# Variants of a nanobody designed against RaiA

The target is the ribosome-associated translation inhibitor RaiA from Ancylomarina.

Target sequence: MKVNIQAVGFNADVKLEDFVNNRVNKLLKLDDDVTSVEVFLRAEKPSVVENKEVEIKFNIPGGDIFAQKQSKTFEEAVDLAADALKRQITKRKEKLRGK

Starting nanobody, numbered sequentially along the chain: EVQLVESGGGVVQPGGSLRLSCAASGFTISDYPMYWYRQAAGIERELIASIGRIEATSYVDSVKGRFTISRDNSENTMYLQMNSLRAEDTGLYYCAKNKYGRGIEYDGNRVPVDVWGQGTLVTVSS

Predicted complex (target, then binder):
């Protein structure tokens, strides 16, 4: 499984990368069809409230899923994005199972 | 006065390339997720490529590896580079703006679009 984390315009420390990997890997346990994950982190201008942005994309045959969130910390933004992706994974699995 | 104007469509042979442009006015293109759709005759519009606020891009399987979405924030313009074109790529291509710049989710089927361009026609024929 390929999880690619890119910090745009800064260097993410190991603790942040471990946090992201931990949250993403929990989601990967819910859906075997995911082929790769891309995570993008960006800090906007300090004048912007909730200026830590996260984009997470799960590459899935037949339809990628995606969440973009922002918050005051990257960790909080990652949790918000993970919650959104969990909902999307659940919805996708219900569609594949139910008619 | 929010507008999107596509250009760059035309007639091309199979295997050829085209670059579509989507010029945005009335808003900053980098504040919103942006999309390309296409519509073949008799079919509903299909989302084919997306670009997020940071760098996340997504494509439907039929265009992966052949099409590349990008944007130039200094020109407030989004692009779609289309390579290795096939007859089934023929259709009307639209750019679209997400209604929201924050808290965006996308599951591959529906996104909340509030602004569409007029469309630019791409014809792939020998």
């Amino acid at each position: 499984m390929k999880v690619n984390i890119q910090a745009v315009g800064f260097n993410a420390d190991v603790k942040l990368e471990d946090f992201v990997n931990n949250r993403v890997n929990k989601l990967l346990k819910l859906d075997d069809d995911v082929t790769s994950v891309e995570v993008f982190l960006r800090a906007e201008k300090p004048s912007v409230v909730e200026n830590k942005e996260v984009e997470i994309k799960f590459n899935i045959p037949g339809g990628d899923i995606f969440a973009q969130k922002q918050s005051k910390t990257f960790e909080e933004a990652v949790d918000l994005a993970a919650d959104a992706l969990k909902r999307q994974i659940t919805k996708r699995k219900e569609k594949l199972r139910g008619k | 006065e929010v507008q999107l104007v596509e250009s760059g469509g035309g007639v091309v042979q199979p295997g050829g390339s085209l670059r579509l442009s989507c010029a945005a006015s009335g808003f900053t293109i980098s504040d919103y997720p942006m999309y390309w759709y296409r519509q073949a005759a008799g079919i509903e519009r299909e989302l084919i490529a997306s670009i997020g606020r940071i760098e996340a891009t997504s494509y439907v399987d039929s265009v992966k590896g052949r099409f590349t979405i990008s944007r130039d924030n200094s020109e407030n313009t989004m692009y779609l580079q289309m390579n290795s074109l096939r007859a089934e790529d023929t259709g009307l291509y639209y750019c679209a703006k997400n209604k929201y710049g924050r808290g965006i989710e996308y599951d591959g089927n529906r996104v909340p679009v509030d602004v569409w361009g007029q469309g630019t026609l791409v014809t792939v024929s020998s």

Every effect reported here rests on a model's rating of a predicted interface, so neither structures nor outcomes are measured.

## 1. Ile54→Leu and Glu55→Gly

The CDR2 changes Ile54→Leu and Glu55→Gly are predicted to weaken binding. In the starting nanobody, Ile54 lies against target Val8, Phe40, Arg42 and residues 53 to 55, while binder Glu55 also touches Phe40. Leucine branches differently and may fit this strand surface less well, but the mutant cannot be placed reliably and the two effects are not separated.

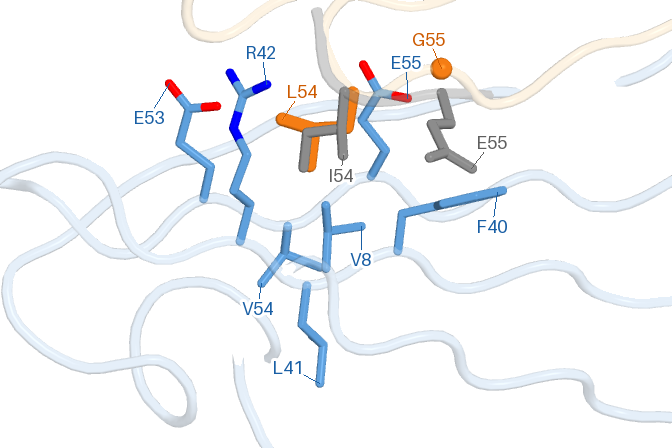
Ile54→Leu and Glu55→Gly near target Val8, Phe40 and Arg42, with old side chains gray, new ones orange and target residues blue. Throughout, dashed lines are the polar contacts of just the one model drawn; the description keeps to bonds found in a majority of the models.

## 2. Arg53→Asn and Ile54→Leu

Combining Arg53→Asn with Ile54→Leu is predicted to weaken binding greatly. Binder Arg53 forms salt bridges with target Glu44 and Glu53, which a short, neutral asparagine could not preserve. That loss plausibly adds to any cost of the leucine, although no dependable model of the complex confirms it.

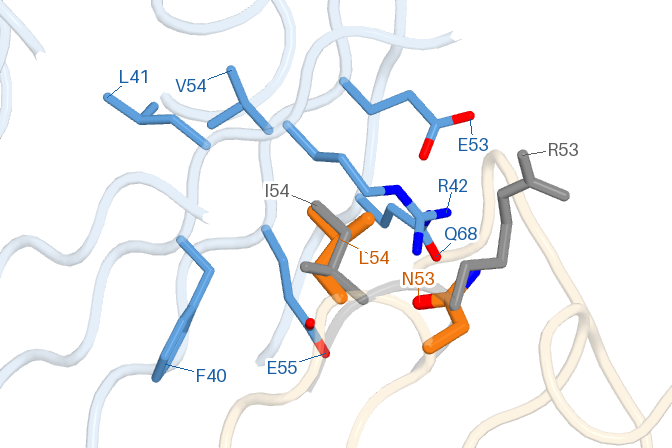
Arg53→Asn and Ile54→Leu beside target Phe40, Arg42, Glu53 and Gln68.

## 3. Gly52→Asn and Asp107→Tyr

A large loss of binding is predicted for Gly52→Asn with Asp107→Tyr. Binder Gly52 only grazes target Glu55 and Phe66, whereas Asp107 in CDR3 pairs with target Lys91. Tyrosine removes the charge for that pairing, but the mutant's placement is uncertain and either change could be responsible.

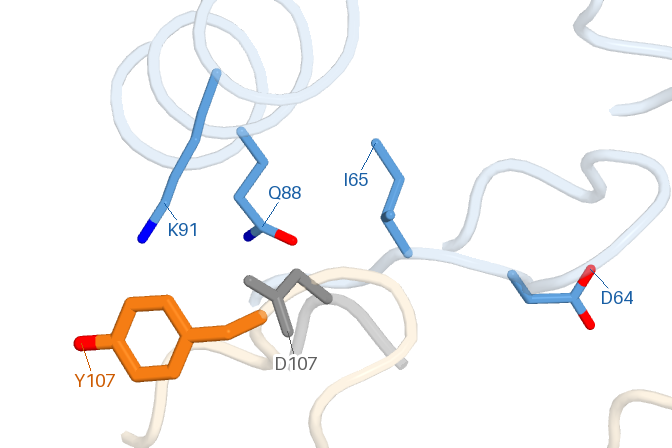
Asp107→Tyr near target Asp64, Ile65, Gln88 and Lys91.

## 4. Gly52→Arg

On its own, Gly52→Arg is predicted to weaken binding, so the starting nanobody remains the working design. Nearby target Glu55 might seem a natural partner for arginine, yet no reliable bound arrangement emerges. A long, charged side chain may be poorly suited to the space beside target Phe66.

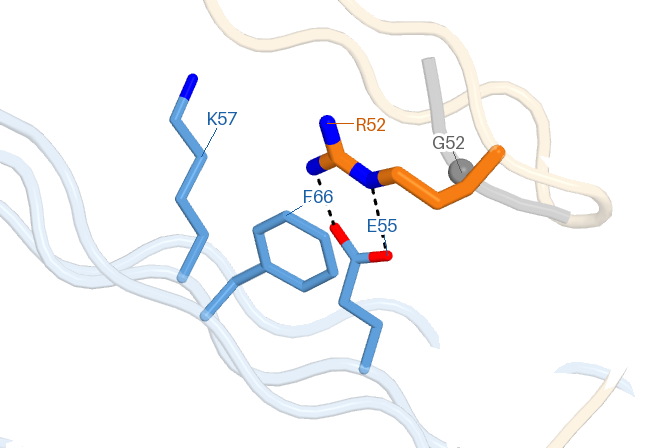
Gly52→Arg beside target Glu55, Lys57 and Phe66.

## 5. Arg53→Lys and Ala56→Met

Together, Arg53→Lys and Ala56→Met are predicted to strengthen binding greatly, and both enter the working design. Binder Ala56 touches target Phe40, Glu55 and Phe66; methionine keeps these contacts and extends to Glu38, Val39, Ile56 and Lys57. Its flexible, nonpolar chain probably fills space that alanine leaves empty.

Binder Lys53 retains the salt bridge to target Glu53, loses the one to Glu44, hydrogen-bonds to Gln70 and avoids the like charge of Arg42. The broader packing is an attractive explanation, but this mutant does not isolate it.

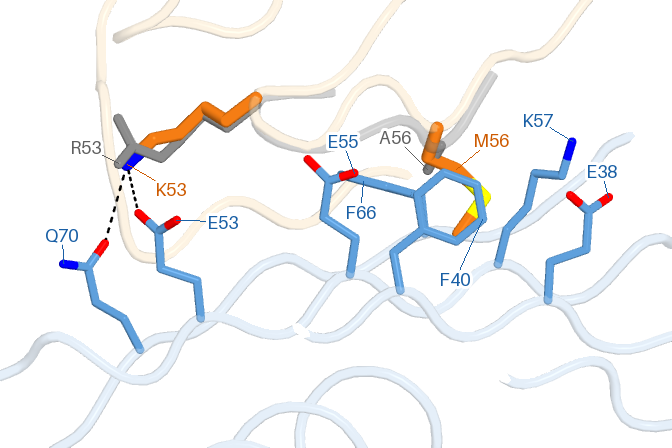
Arg53→Lys and Ala56→Met among target Glu38, Phe40, Glu53, Phe66 and Gln70.

## 6. Ile54→Glu and Arg102→Gln

Ile54→Glu with Arg102→Gln is predicted to weaken binding sharply. The first change puts an acid where isoleucine meets target Val8 and Phe40, close to the target's Glu53 and Glu55. The second removes the charge that pairs with target Glu50. Both could be costly, though the mutant yields no trustworthy pose.

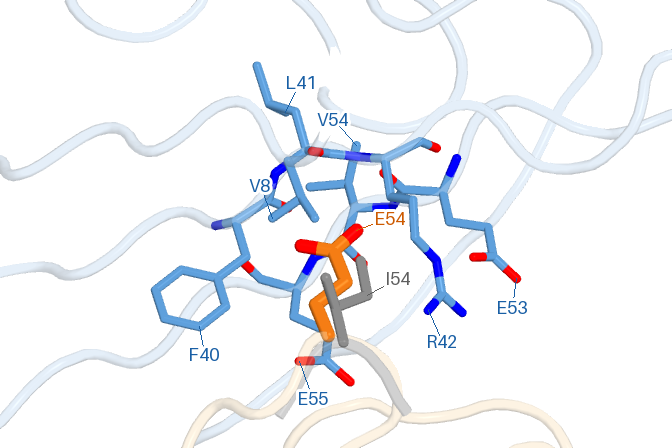
Ile54→Glu, laid onto the earlier design's pose, near target Val8, Phe40, Glu53 and Glu55.

## 7. Tyr106→Lys

The single change Tyr106→Lys is predicted to weaken binding. Lysine keeps the main-chain hydrogen bond and packing with target Phe66, and adds a bond to the backbone of target Asp64. However, binder Met56 loses target Glu38, Val39 and Ile56. An aromatic ring at position 106 may support the surrounding packing in a way that new polar contacts cannot replace.

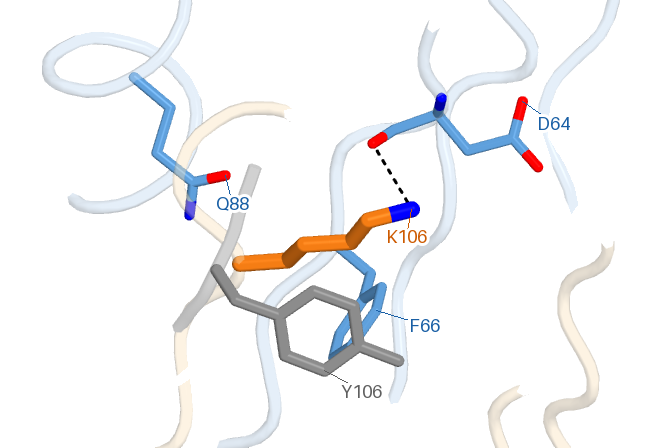
Tyr106→Lys beside target Asp64, Phe66 and Gln88.

## 8. Gly103→Glu and Ile104→Arg

Binding is predicted to weaken with Gly103→Glu and Ile104→Arg. Binder Glu103 gains a salt bridge to target Lys69, but binder Glu105 loses its own, so one acid appears simply to displace another. Binder Arg104 keeps the main-chain bond to target Gln68 without isoleucine's packing against that residue.

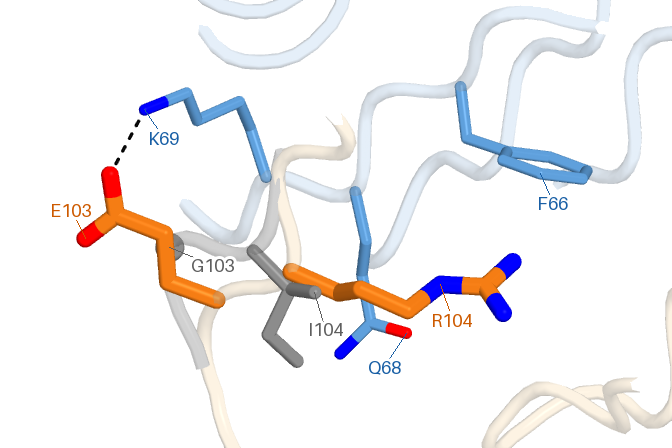
Gly103→Glu and Ile104→Arg along target Phe66, Gln68 and Lys69.

## 9. Lys53→Arg and Arg102→Pro

The pair Lys53→Arg and Arg102→Pro is predicted to weaken binding greatly. Binder Arg53 still pairs with target Glu53, but lacks lysine's bond to Gln70 and approaches the positive Arg42. Binder Pro102 touches target Gln70 while giving up the salt bridge to Glu50. Proline may also constrain CDR3 unfavorably, although its share of the effect is not isolated.

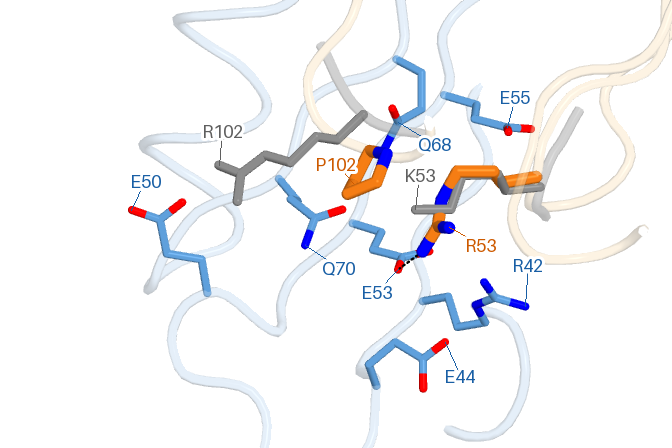
Lys53→Arg and Arg102→Pro near target Arg42, Glu50, Glu53 and Gln70.

## 10. Gly101→Asn

Gly101→Asn is predicted to leave binding essentially unchanged and is not carried forward. Both residues merely brush target Gln68 and Gln70, suggesting a peripheral position where a small polar side chain has little to gain or disturb.

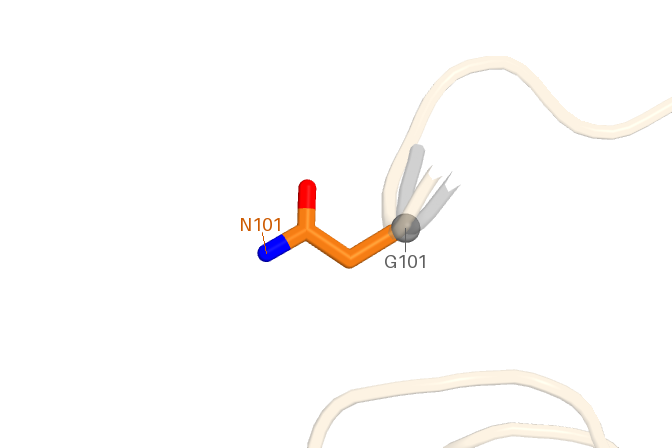
Gly101→Asn, with no target residue close enough to be drawn.

## 11. Gly52→Lys and Ile104→His

Introducing Gly52→Lys and Ile104→His is predicted to weaken binding. Binder Lys52 reaches target Phe66, but His104 loses isoleucine's packing on target Phe66 and Gln68, along with the main-chain bond to Gln68. The nanobody shifts, and its Lys53 no longer pairs with target Glu53. The disturbance thus involves both loops and cannot be assigned to one change.

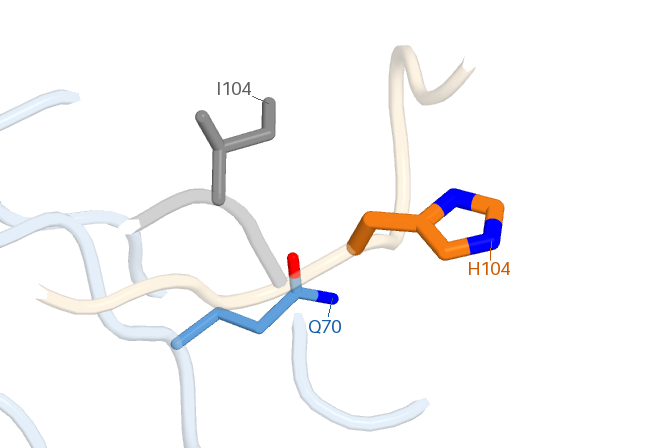
Ile104→His near target Gln70, with the old binder laid onto the new pose.

## 12. Gly52→Phe

Gly52→Phe is predicted to strengthen binding and joins the working design. Where glycine makes almost no contact, the new ring rests against target Phe66, although binder Ile54 and Met56 each give up a little packing. Since arginine fares poorly here in the starting design, the benefit probably comes from a neutral aromatic surface more than from size alone.

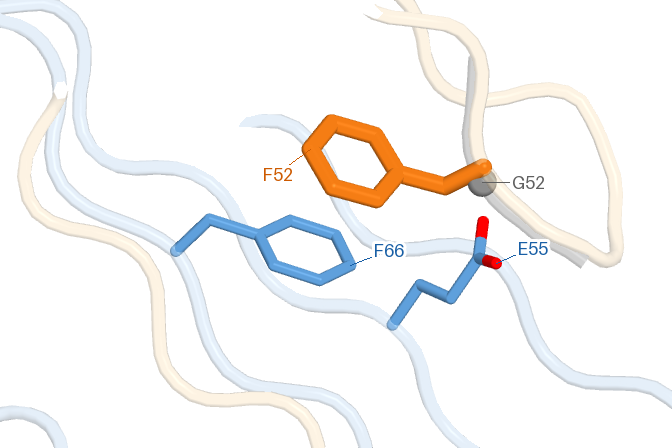
Gly52→Phe beside target Glu55 and Phe66.

## 13. Glu55→Gly

Predicted binding stays about the same with Glu55→Gly, and the working design keeps its glutamate. Glycine gives up packing on target Phe40 and a backbone hydrogen bond to target Glu55, while binder Met56 regains target Val39. The lost contacts appear either minor or compensated.

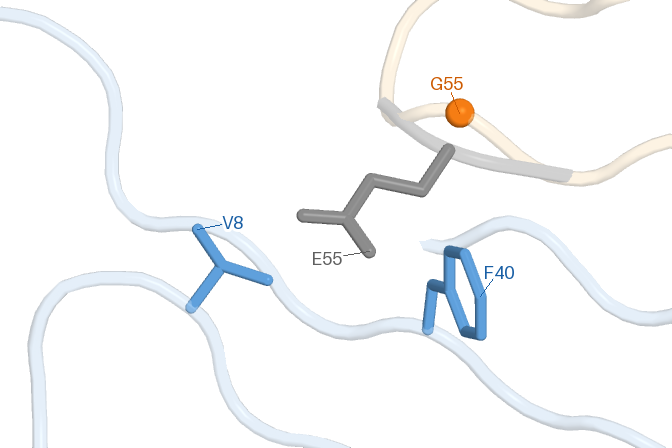
Glu55→Gly near target Val8 and Phe40.

## 14. Lys53→Arg and Glu55→Gly

Made together, Lys53→Arg and Glu55→Gly are predicted to strengthen binding, and both are carried forward. Binder Arg53 bridges target Glu44 as well as Glu53 and packs against the latter, despite the nearby Arg42. Binder Gly55 makes little contact, and binder Arg102 loses its salt bridge to target Glu50.

Because Glu55→Gly alone is neutral, arginine probably supplies the gain in this setting, its broad charged group spanning both acids. Mutant 9 has the same arginine without the Glu44 bridge, so its value may depend on the surrounding residues.

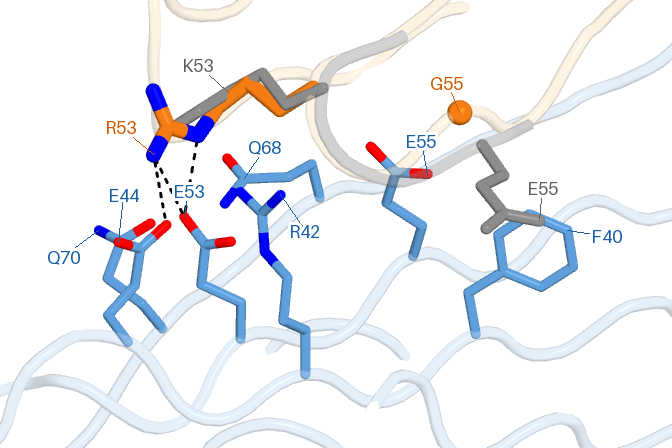
Lys53→Arg and Glu55→Gly near target Phe40, Arg42, Glu44 and Glu53.

## 15. Arg102→His and Gly103→Ile

Arg102→His with Gly103→Ile is predicted to weaken binding severely. Binder position 102 loses its packing on target Gln70, and position 103 its backbone bond to target Gln68. The unchanged binder Ile104 also loses its hold on target Phe66 and Gln68. A branched residue replacing glycine may keep CDR3 from lying along the strand, though histidine could contribute.

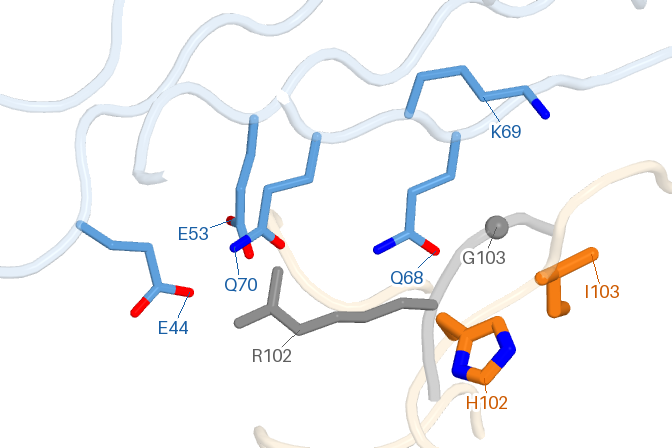
Arg102→His and Gly103→Ile near target Gln68, Lys69 and Gln70.

## 16. Glu105→Asp and Asp107→Tyr

Much weaker binding is predicted for Glu105→Asp with Asp107→Tyr. Binder Glu105 bridges target Lys69 in a strand and Arg87 in a helix, and touches Ala84. Aspartate, one carbon shorter, keeps only the Lys69 bridge. Binder Tyr107 adds packing on target Ile65, Gln88 and Arg92, yet does not rescue the mutant. Lost reach is a plausible cause, but tyrosine, also present in mutant 3, may itself be harmful.

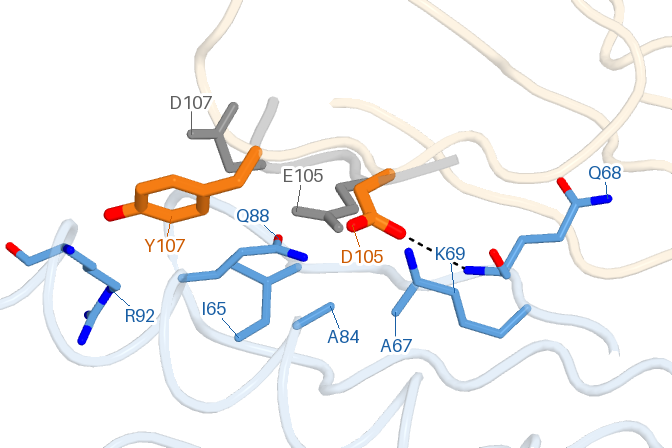
Glu105→Asp and Asp107→Tyr among target Ile65, Lys69, Ala84, Gln88 and Arg92.

## 17. Arg53→Asn and Ile104→Val

The changes Arg53→Asn and Ile104→Val are predicted to weaken binding. Backbone hydrogen bonds persist at both positions, but asparagine forfeits the salt bridges to target Glu44 and Glu53, and the smaller valine no longer packs against target Phe66 and Gln68. Either side-chain loss could account for the result.

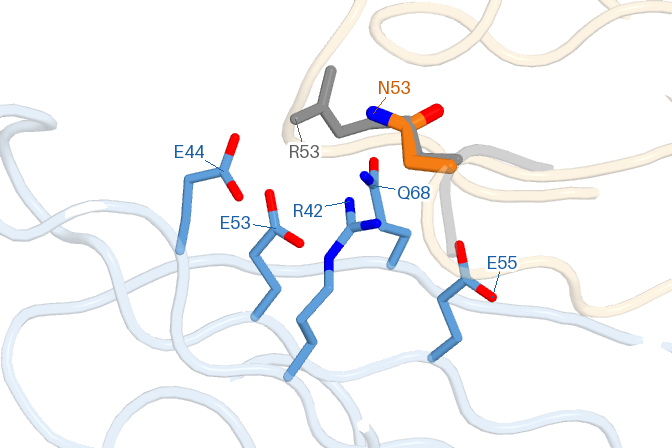
Arg53→Asn beside target Arg42, Glu44, Glu53 and Glu55.

## 18. Met56→Gly and Ile104→Ala

Met56→Gly combined with Ile104→Ala is predicted to weaken binding greatly. Both positions retain their backbone bonds, to target Glu55 and Gln68 respectively, but lose their packing, and binder Arg53 parts from target Glu44. Backbone bonding alone appears insufficient without side chains covering the neighboring surface.

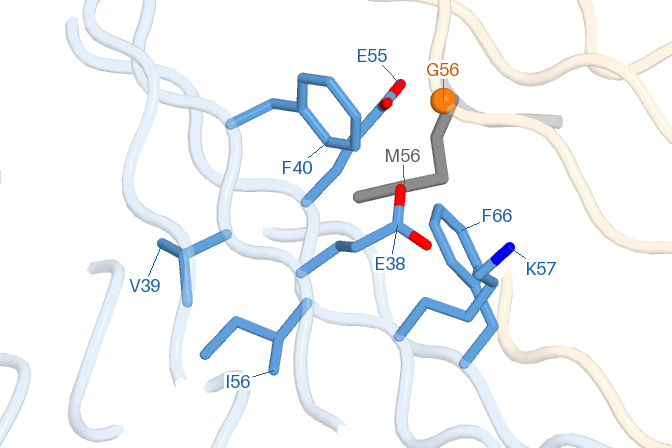
Met56→Gly near target Glu38, Phe40, Lys57 and Phe66.

## The resulting design and the preferences of RaiA

The best design overall is mutant 14, which is predicted to bind far more strongly than the start and differs from it by Gly52→Phe, Glu55→Gly and Ala56→Met.

Final sequence: EVQLVESGGGVVQPGGSLRLSCAASGFTISDYPMYWYRQAAGIERELIASIFRIGMTSYVDSVKGRFTISRDNSENTMYLQMNSLRAEDTGLYYCAKNKYGRGIEYDGNRVPVDVWGQGTLVTVSS

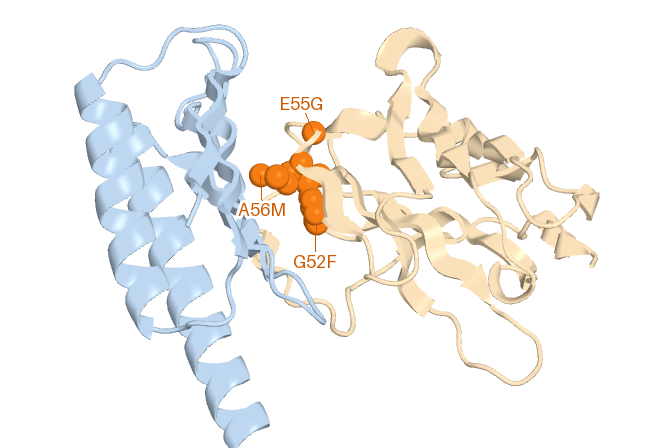
The whole final complex, with the target pale blue, the binder pale orange and side chains that differ from the start as orange spheres.

The predictions favor a binder that lays CDR2 and CDR3 against the target's strands, combining backbone hydrogen bonds with nonpolar cover. Target Phe66 is central, meeting aromatic residues at binder positions 52 and 106, a long methionine at 56 and isoleucine at 104. Binder Ile54 and Met56 cover target Phe40. Around this core, the favored charges are long enough to reach separate partners: binder Arg53 to target Glu44 and Glu53, and binder Glu105 to target Lys69 and Arg87. Binder Arg102 and Gly103 appear worth keeping, while positions 55 and 101 tolerate the single changes tried.

The predictions disfavor arginine at binder position 52 and lysine at 106. With less certainty, because the changes come in pairs, they also argue against replacing Ile54, neutralizing position 53, shrinking 56, 104 or 105, placing tyrosine at 107, and introducing proline at 102, bulk at 103 or polar side chains at 104.